# Designing a minibinder against a Eubacterium DUF2624 protein

A phenylalanine flanked by methionines and isoleucines marks a largely helical binding site on the DUF2624 domain-containing protein of Eubacterium. Our starting design is a 92-residue minibinder that lays three helices against this site. All structures and binding effects described here are predictions, and none has been measured.

Target sequence: MENNIDDILKDKAFDCMDDKNKQELKELCIKMQGKSVEEALPFLMSYSGRLKNSKCTKSEKQAIIKILLSQLNDNERKQIMKFLKIMGM

Starting binder: SDEELAEIAERHLDEVMDEIEEELEEGELSEELVMELRLYAVLIYLLKTGDEEIARRGARMSPEDSALFFARKLGNRRRARVARRVIRRIRA

The predicted pose of the binder on its target:
């Protein structure tokens, strides 16, 4: 879980993020771990807004969002993934 | 459930609109809050209707136009009124 996120962040797909941004993402993953989509919704919406302004490519943004959603304990992830695809993330 | 998530998203959208109305009274308008309008409006519509084509159409609009578009689609007069105030502020 936590160890998995550290290993995932070493992947080249996340090279668009400096160490500070990676640490911020890790902290957000921990905060979201085990939550329902309903509980996490405001964090997802706020982070998605910030991510849209980042230098990351669309593919990199999708990888980041996929990691965040993987922390959730909820079948409603499917609808959130569909929504994020529609928004271009 | 989709219905429960939509209800929660609607509460958050209404809170964002409350904050926007407060900002407008002070002569301000946070770009961050305006951006959230589109996010919530698209999500709510998608969850309530399942209509991906219309959701995509709204996602391609400016945040303020998107908010008005979906408020009208869902018949929400308060949200439409707030979205029109945002549009007027931006175009003024």
């Amino acid at each position: 879980m936590e160890n998995n996120i550290d290993d995932i962040l070493k992947d080249k797909a996340f090279d668009c993020m400096d160490d500070k941004n990676k640490q911020e993402l890790k902290e957000l993953c921990i905060k979201m771990q085990g939550k329902s989509v309903e509980e996490a919704l405001p964090f997802l919406m706020s982070y998605s807004g910030r991510l849209k302004n980042s230098k990351c490519t669309k593919s990199e943004k999708q990888a980041i969002i996929k990691i965040l959603l993987s922390q959730l304990n909820d079948n409603e992830r499917k609808q959130i993934m569909k929504f994020l695809k529609i928004m271009g993330m | 459930s989709d219905e429960e998530l939509a209800e929660i998203a609607e509460r958050h959208l209404d809170e964002v609109m409350d904050e926007i109305e407060e900002e407008l009274e002070e002569g301000e308008l946070s770009e961050e809050l305006v951006m959230e309008l589109r996010l919530y409006a698209v999500l709510i519509y998608l969850l309530k209707t399942g209509d991906e084509e219309i959701a995509r159409r709204g996602a391609r609009m400016s945040p303020e136009d998107s908010a008005l578009f979906f408020a009208r689609k869902l018949g929400n007069r308060r949200r439409a009124r707030v979205a029109r105030r945002v549009i007027r502020r931006i175009r003024a």

Binder helix 2 covers target L41, M45, F83 and M87. Helix 1 passes target E38, and helix 3 lies over target K82 and I86. Every mutation is made in the binder, and each mutant is compared with the template, the best design so far.

## Mutant 1: Y40V

Y40V is predicted to weaken binding greatly. In helix 2, Y40 rests against target L41 and M45, whereas the valine mutant has no reliable modelled placement. Valine is also hydrophobic, but it is probably too short to cover the same surface. The template keeps Y40.

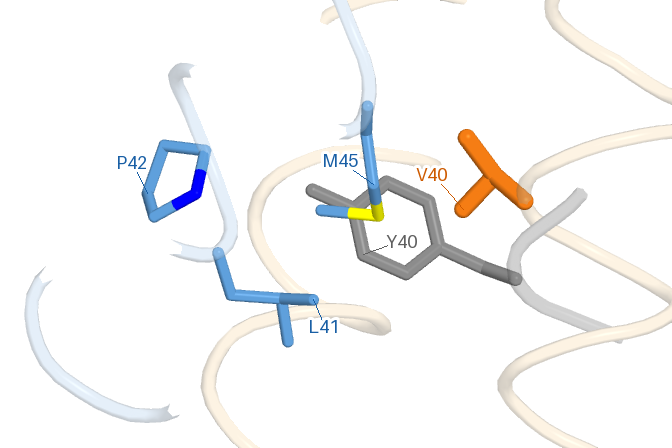
Y40V beside target L41, P42 and M45, with the old side chain gray, the new one orange and target residues blue. Dashes in these pictures mark polar contacts in a single prediction; a bond that most other predictions lack is treated as absent in the text.

## Mutant 2: R56E

For R56E, the computed result is parity with the template. R56 in helix 3 leans on target I86, which glutamate only grazes. Neither this contact nor the positive charge seems to matter much, and the template stands.

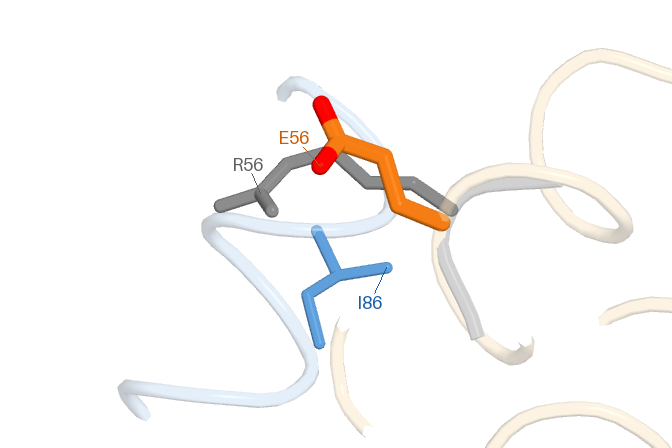
R56E beside target I86.

## Mutant 3: V42Y

V42Y strongly disfavors complex formation in the prediction. V42 in helix 2 fits against target F83 and M87, and with tyrosine there, no convincing arrangement of the complex emerges. The space probably cannot hold a large ring, so valine stays.

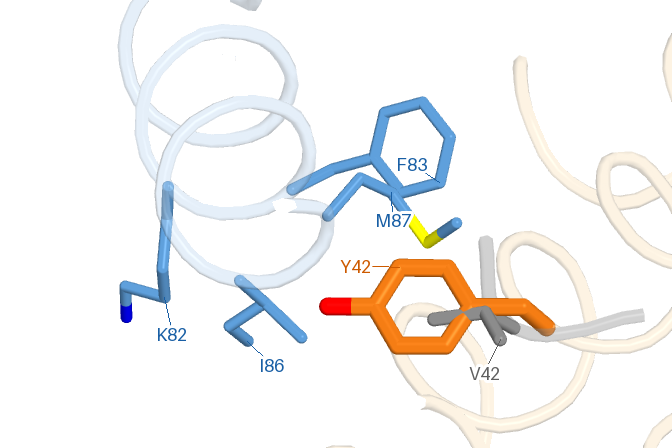
V42Y laid onto the template's pose, with target K82, F83, I86 and M87.

## Mutant 4: E52D

With E52D in place, the binder is expected to match the template. E52 in helix 3 lies against target K82 and I86 and forms a salt bridge with the lysine. The shorter aspartate gives up the packing but keeps the bridge, suggesting that charge matters more than length. The template is unchanged.

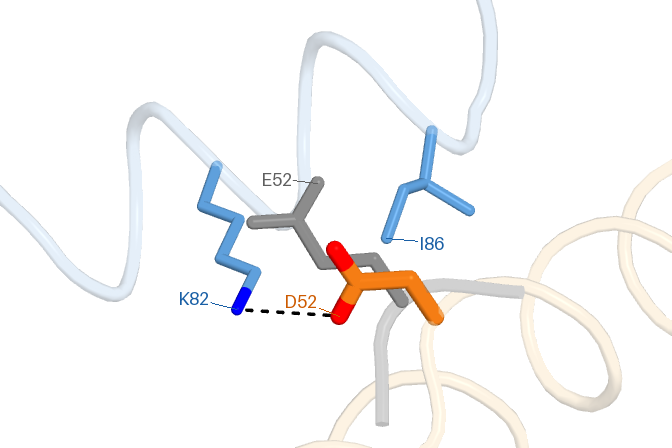
E52D beside target K82 and I86.

## Mutant 5: E52H

E52H is predicted to be highly destabilizing for binding. The mutant cannot be placed on the target with confidence, so its contacts are unknown. Histidine lacks the negative charge that both glutamate and aspartate offer target K82, a plausible cause, although its ring may also fit poorly. E52 is retained.

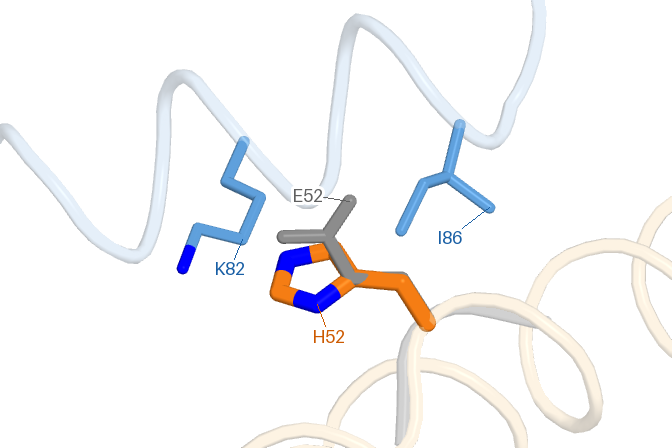
E52H laid onto the template's pose, with target K82 and I86.

## Mutant 6: I8V

I8V improves predicted binding. In helix 1, isoleucine and valine both touch target E38, while binder L39 gains a contact with target S48. Removing a methyl group may let the binder settle slightly differently, but the local contacts do not explain the gain. This mutant becomes the template.

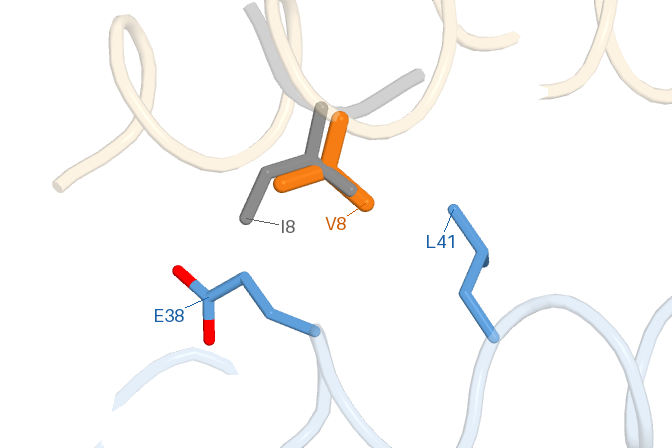
I8V beside target E38 and L41.

## Mutant 7: E26G

The computed result for E26G is a tie with the template. Neither residue at this helix 1 position makes lasting contact with the target. Glycine often destabilizes helices, but no cost is apparent here. The mutation is not carried forward.

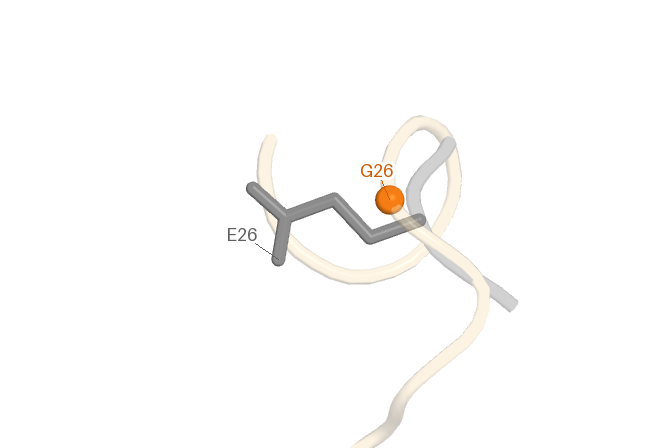
E26G, with no target residue close enough to be drawn.

## Mutant 8: R38F

In the model, R38F strongly favors complex formation. R38 in helix 2 touches target M87, and phenylalanine keeps that contact while adding target K52. The ring probably suits methionine and the hydrocarbon stem of lysine better, and it removes a positive charge that lay near K52 in the starting design.

Elsewhere, binder M35 gains a contact with target G49, while binder E4 comes near the like charge of target E76. F38 joins V8 in the template.

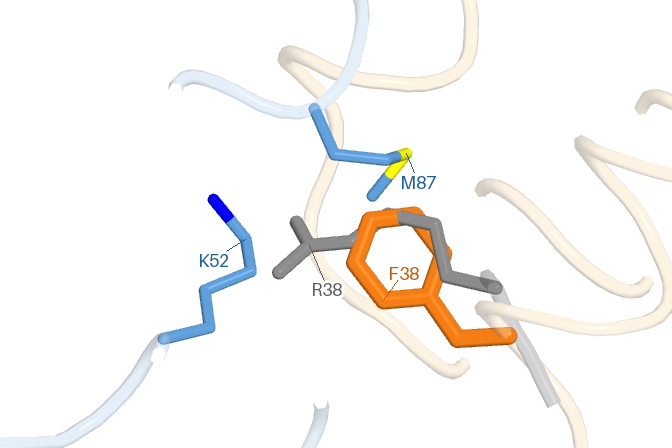
R38F beside target K52 and M87.

## Mutant 9: R56L

The R56L mutant is expected to perform about as well as the template. Leucine lies against target I86, as arginine does. Positive, negative and nonpolar side chains have now given similar results here, which suggests a permissive position. R56 remains.

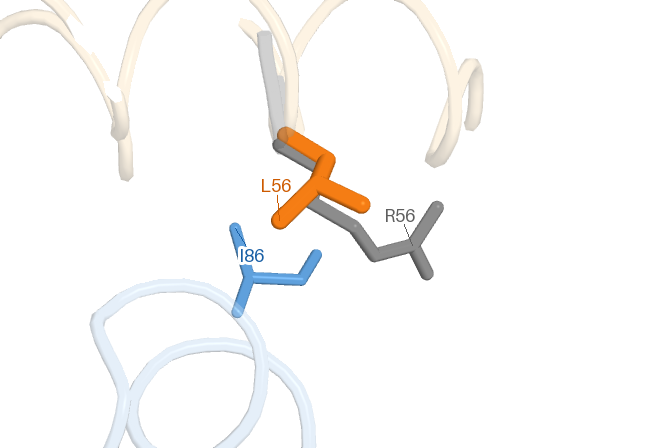
R56L beside target I86.

## Mutant 10: L47Y

L47Y is neutral for predicted binding. L47 in helix 2 touches target Q79. Tyrosine keeps this contact, adds a hydrogen bond to the Q79 backbone and reaches target K82, while binder L5 picks up target L41.

However, binder S1 loses its backbone hydrogen bond to target E76, binder D2 stops packing against Q79, and binder E4 moves away from E76. The gains and losses may cancel, and the template keeps L47.

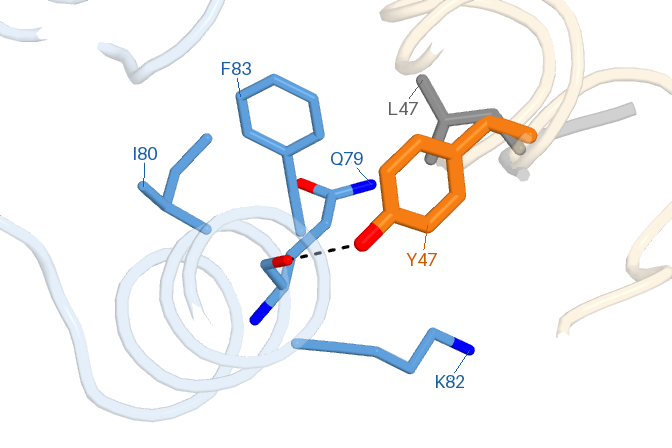
L47Y beside target Q79, I80, K82 and F83.

## Mutant 11: E36S

E36S leaves predicted binding about the same. E36 in helix 2 reaches target S46, whereas the shorter serine has no persistent partner. This contact appears dispensable, but removing it brings no benefit, so the template stands.

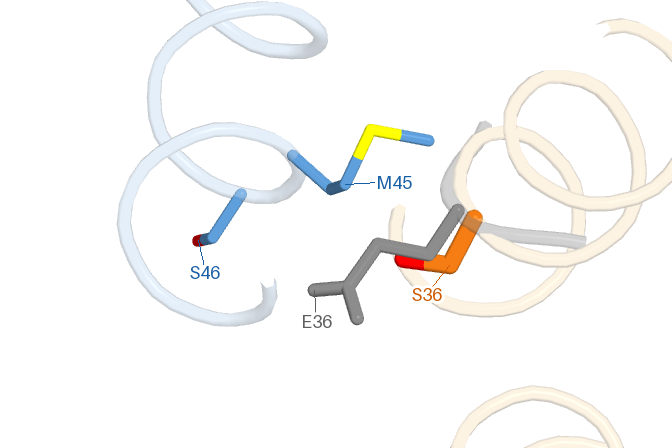
E36S beside target M45 and S46.

## Mutant 12: L43N

For L43N, the computed result is a large loss relative to the template. L43 in helix 2 nestles among target L41, M45, I80 and F83. Asparagine retains only M45 and F83, and binder D2 loses its hydrogen bond to target Q79. A polar amide probably gives up water here without finding hydrogen-bonding partners in return. Leucine stays.

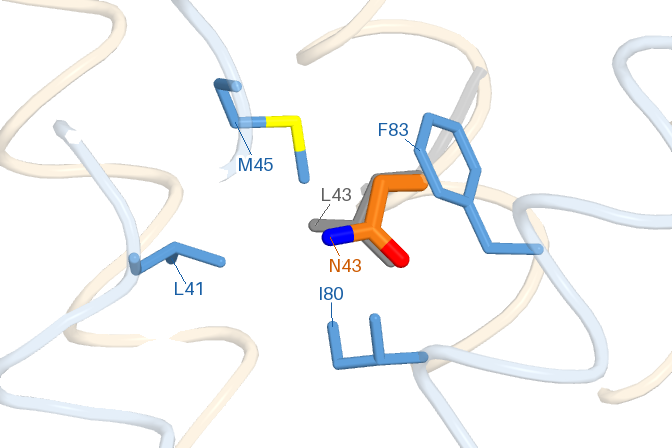
L43N beside target L41, M45, I80 and F83.

## Mutant 13: L39F

Relative to the template, L39F favors complex formation in the model. L39 in helix 2 contacts target M45, S48, F83 and M87. Phenylalanine keeps them all and extends to target G49, K52 and M89, apparently filling a hollow that leucine only partly occupies.

Nearby, binder E31 gains a hydrogen bond to target N53, binder M35 also meets N53, and binder E32 meets target R50. Binder L46 loses target K82, and binder E4 no longer sits close to target E76. F39 enters the template.

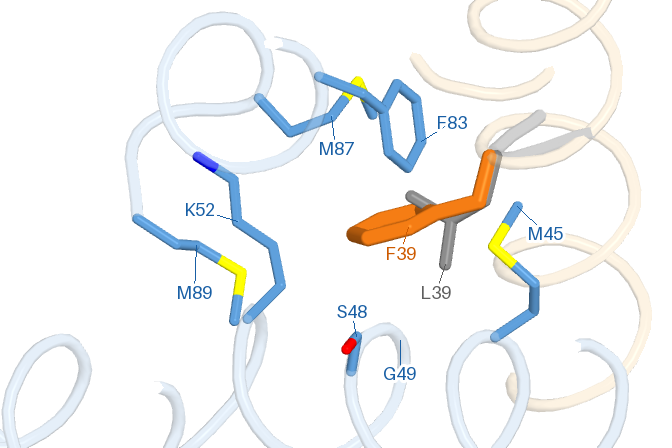
L39F among target M45, S48, G49, K52, F83, M87 and M89.

## Mutant 14: L43V

With L43V, the binder is expected to match the template. Valine loses target L41 and I80 and keeps M45 and F83, just as asparagine does. The contrast suggests that nonpolar character matters more than reach, although the template now has F39, which may cushion the loss. L43 is retained.

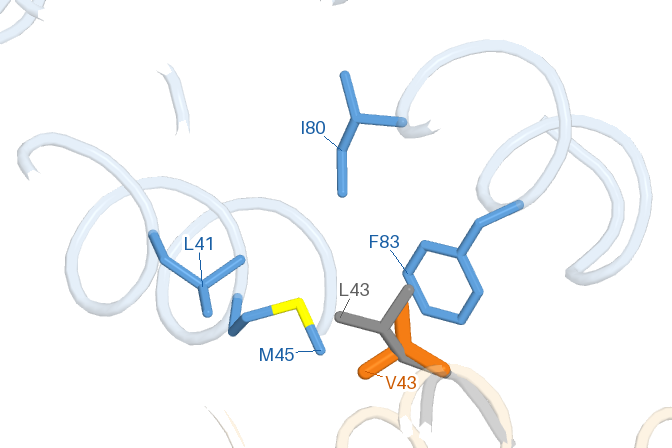
L43V beside target L41, M45, I80 and F83.

## Mutant 15: E52D

On the current template, E52D is neutral for predicted binding. Aspartate again preserves the salt bridge to target K82 while giving up packing against K82 and I86. The repeat supports the view that either acid will serve, and E52 stays.

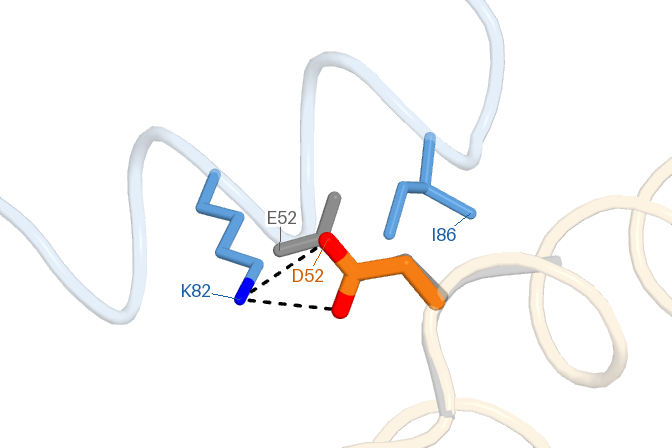
E52D beside target K82 and I86.

## Mutant 16: E4F

E4F leaves predicted binding essentially unchanged. E4 in helix 1 sits near the like charge of target E38, and phenylalanine replaces that pairing with a packing contact. The repulsion may be mild at this edge of the site, where water can screen it. The template keeps E4.

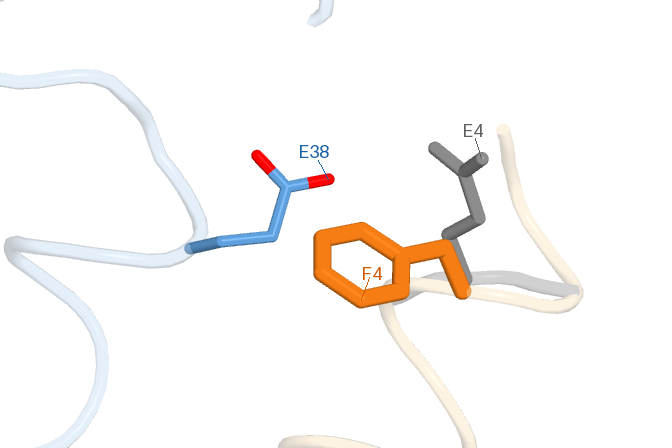
E4F beside target E38.

## Mutant 17: E31D

For E31D, the computed result is parity with the template. E31 in helix 2 hydrogen-bonds to target N53, but the shorter aspartate holds no stable contact. Binder D2 also stops packing against target Q79. Neither interaction seems essential, and the template is unchanged.

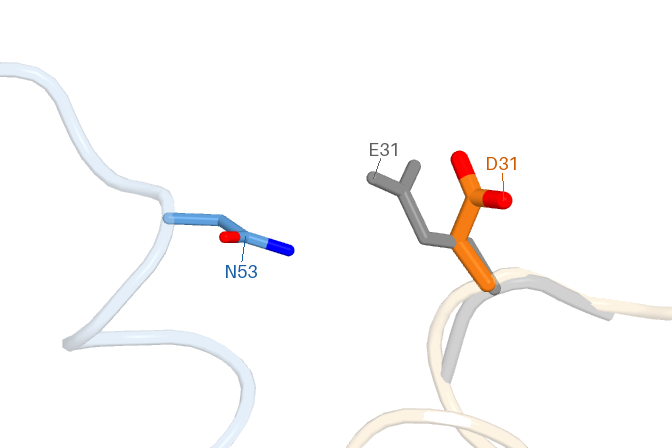
E31D beside target N53.

## Mutant 18: V42T

In the model, V42T has little effect on complex formation. Threonine has nearly the shape of valine and touches the same target F83 and M87, although binder D2 loses its packing on target Q79. Taken with V42Y, this suggests that size matters more here than a little polarity. V42 stays.

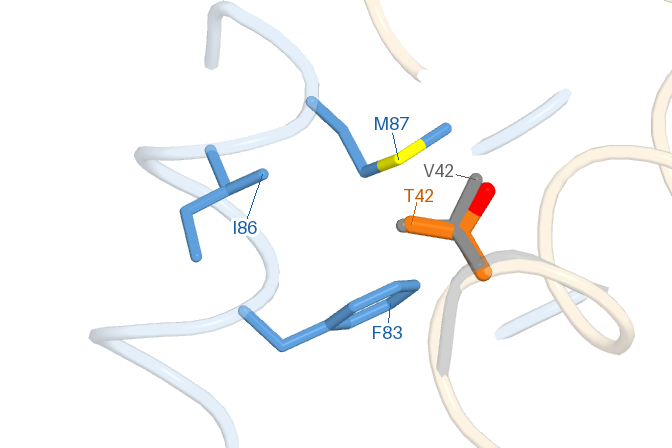
V42T beside target F83, I86 and M87.

## The design with I8V, R38F and L39F

The best design carries I8V, R38F and L39F. It is predicted to bind far better than the starting design, and its interface is modelled with confidence.

Final binder: SDEELAEVAERHLDEVMDEIEEELEEGELSEELVMELFFYAVLIYLLKTGDEEIARRGARMSPEDSALFFARKLGNRRRARVARRVIRRIRA

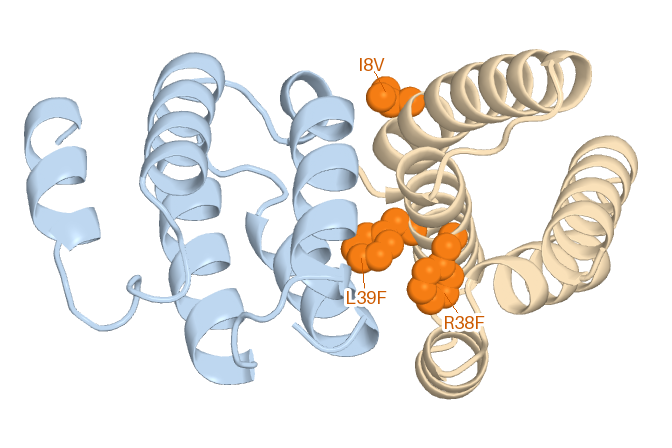
The final complex, with the target pale blue, the binder pale orange and the side chains that differ from the start as orange spheres.

## What this target wants from a binder

The predictions favor a hydrophobic face on binder helix 2, fitted against target L41, M45, F83 and M87. On that face, phenylalanine is preferred at 38 and 39, and tyrosine is much better than valine at 40. Position 42 suits a small branched residue, valine or threonine, and position 43 a nonpolar one, leucine or valine.

Beyond this core, the predictions favor an acid at binder position 52 to pair with target K82, and valine over isoleucine at 8. Binder positions 4, 26, 31, 36, 47 and 56 tolerate the substitutions tried. The changes to avoid are shrinking the aromatic side chain at 40, crowding 42 with a ring, burying an amide at 43 and replacing the acid at 52 with histidine.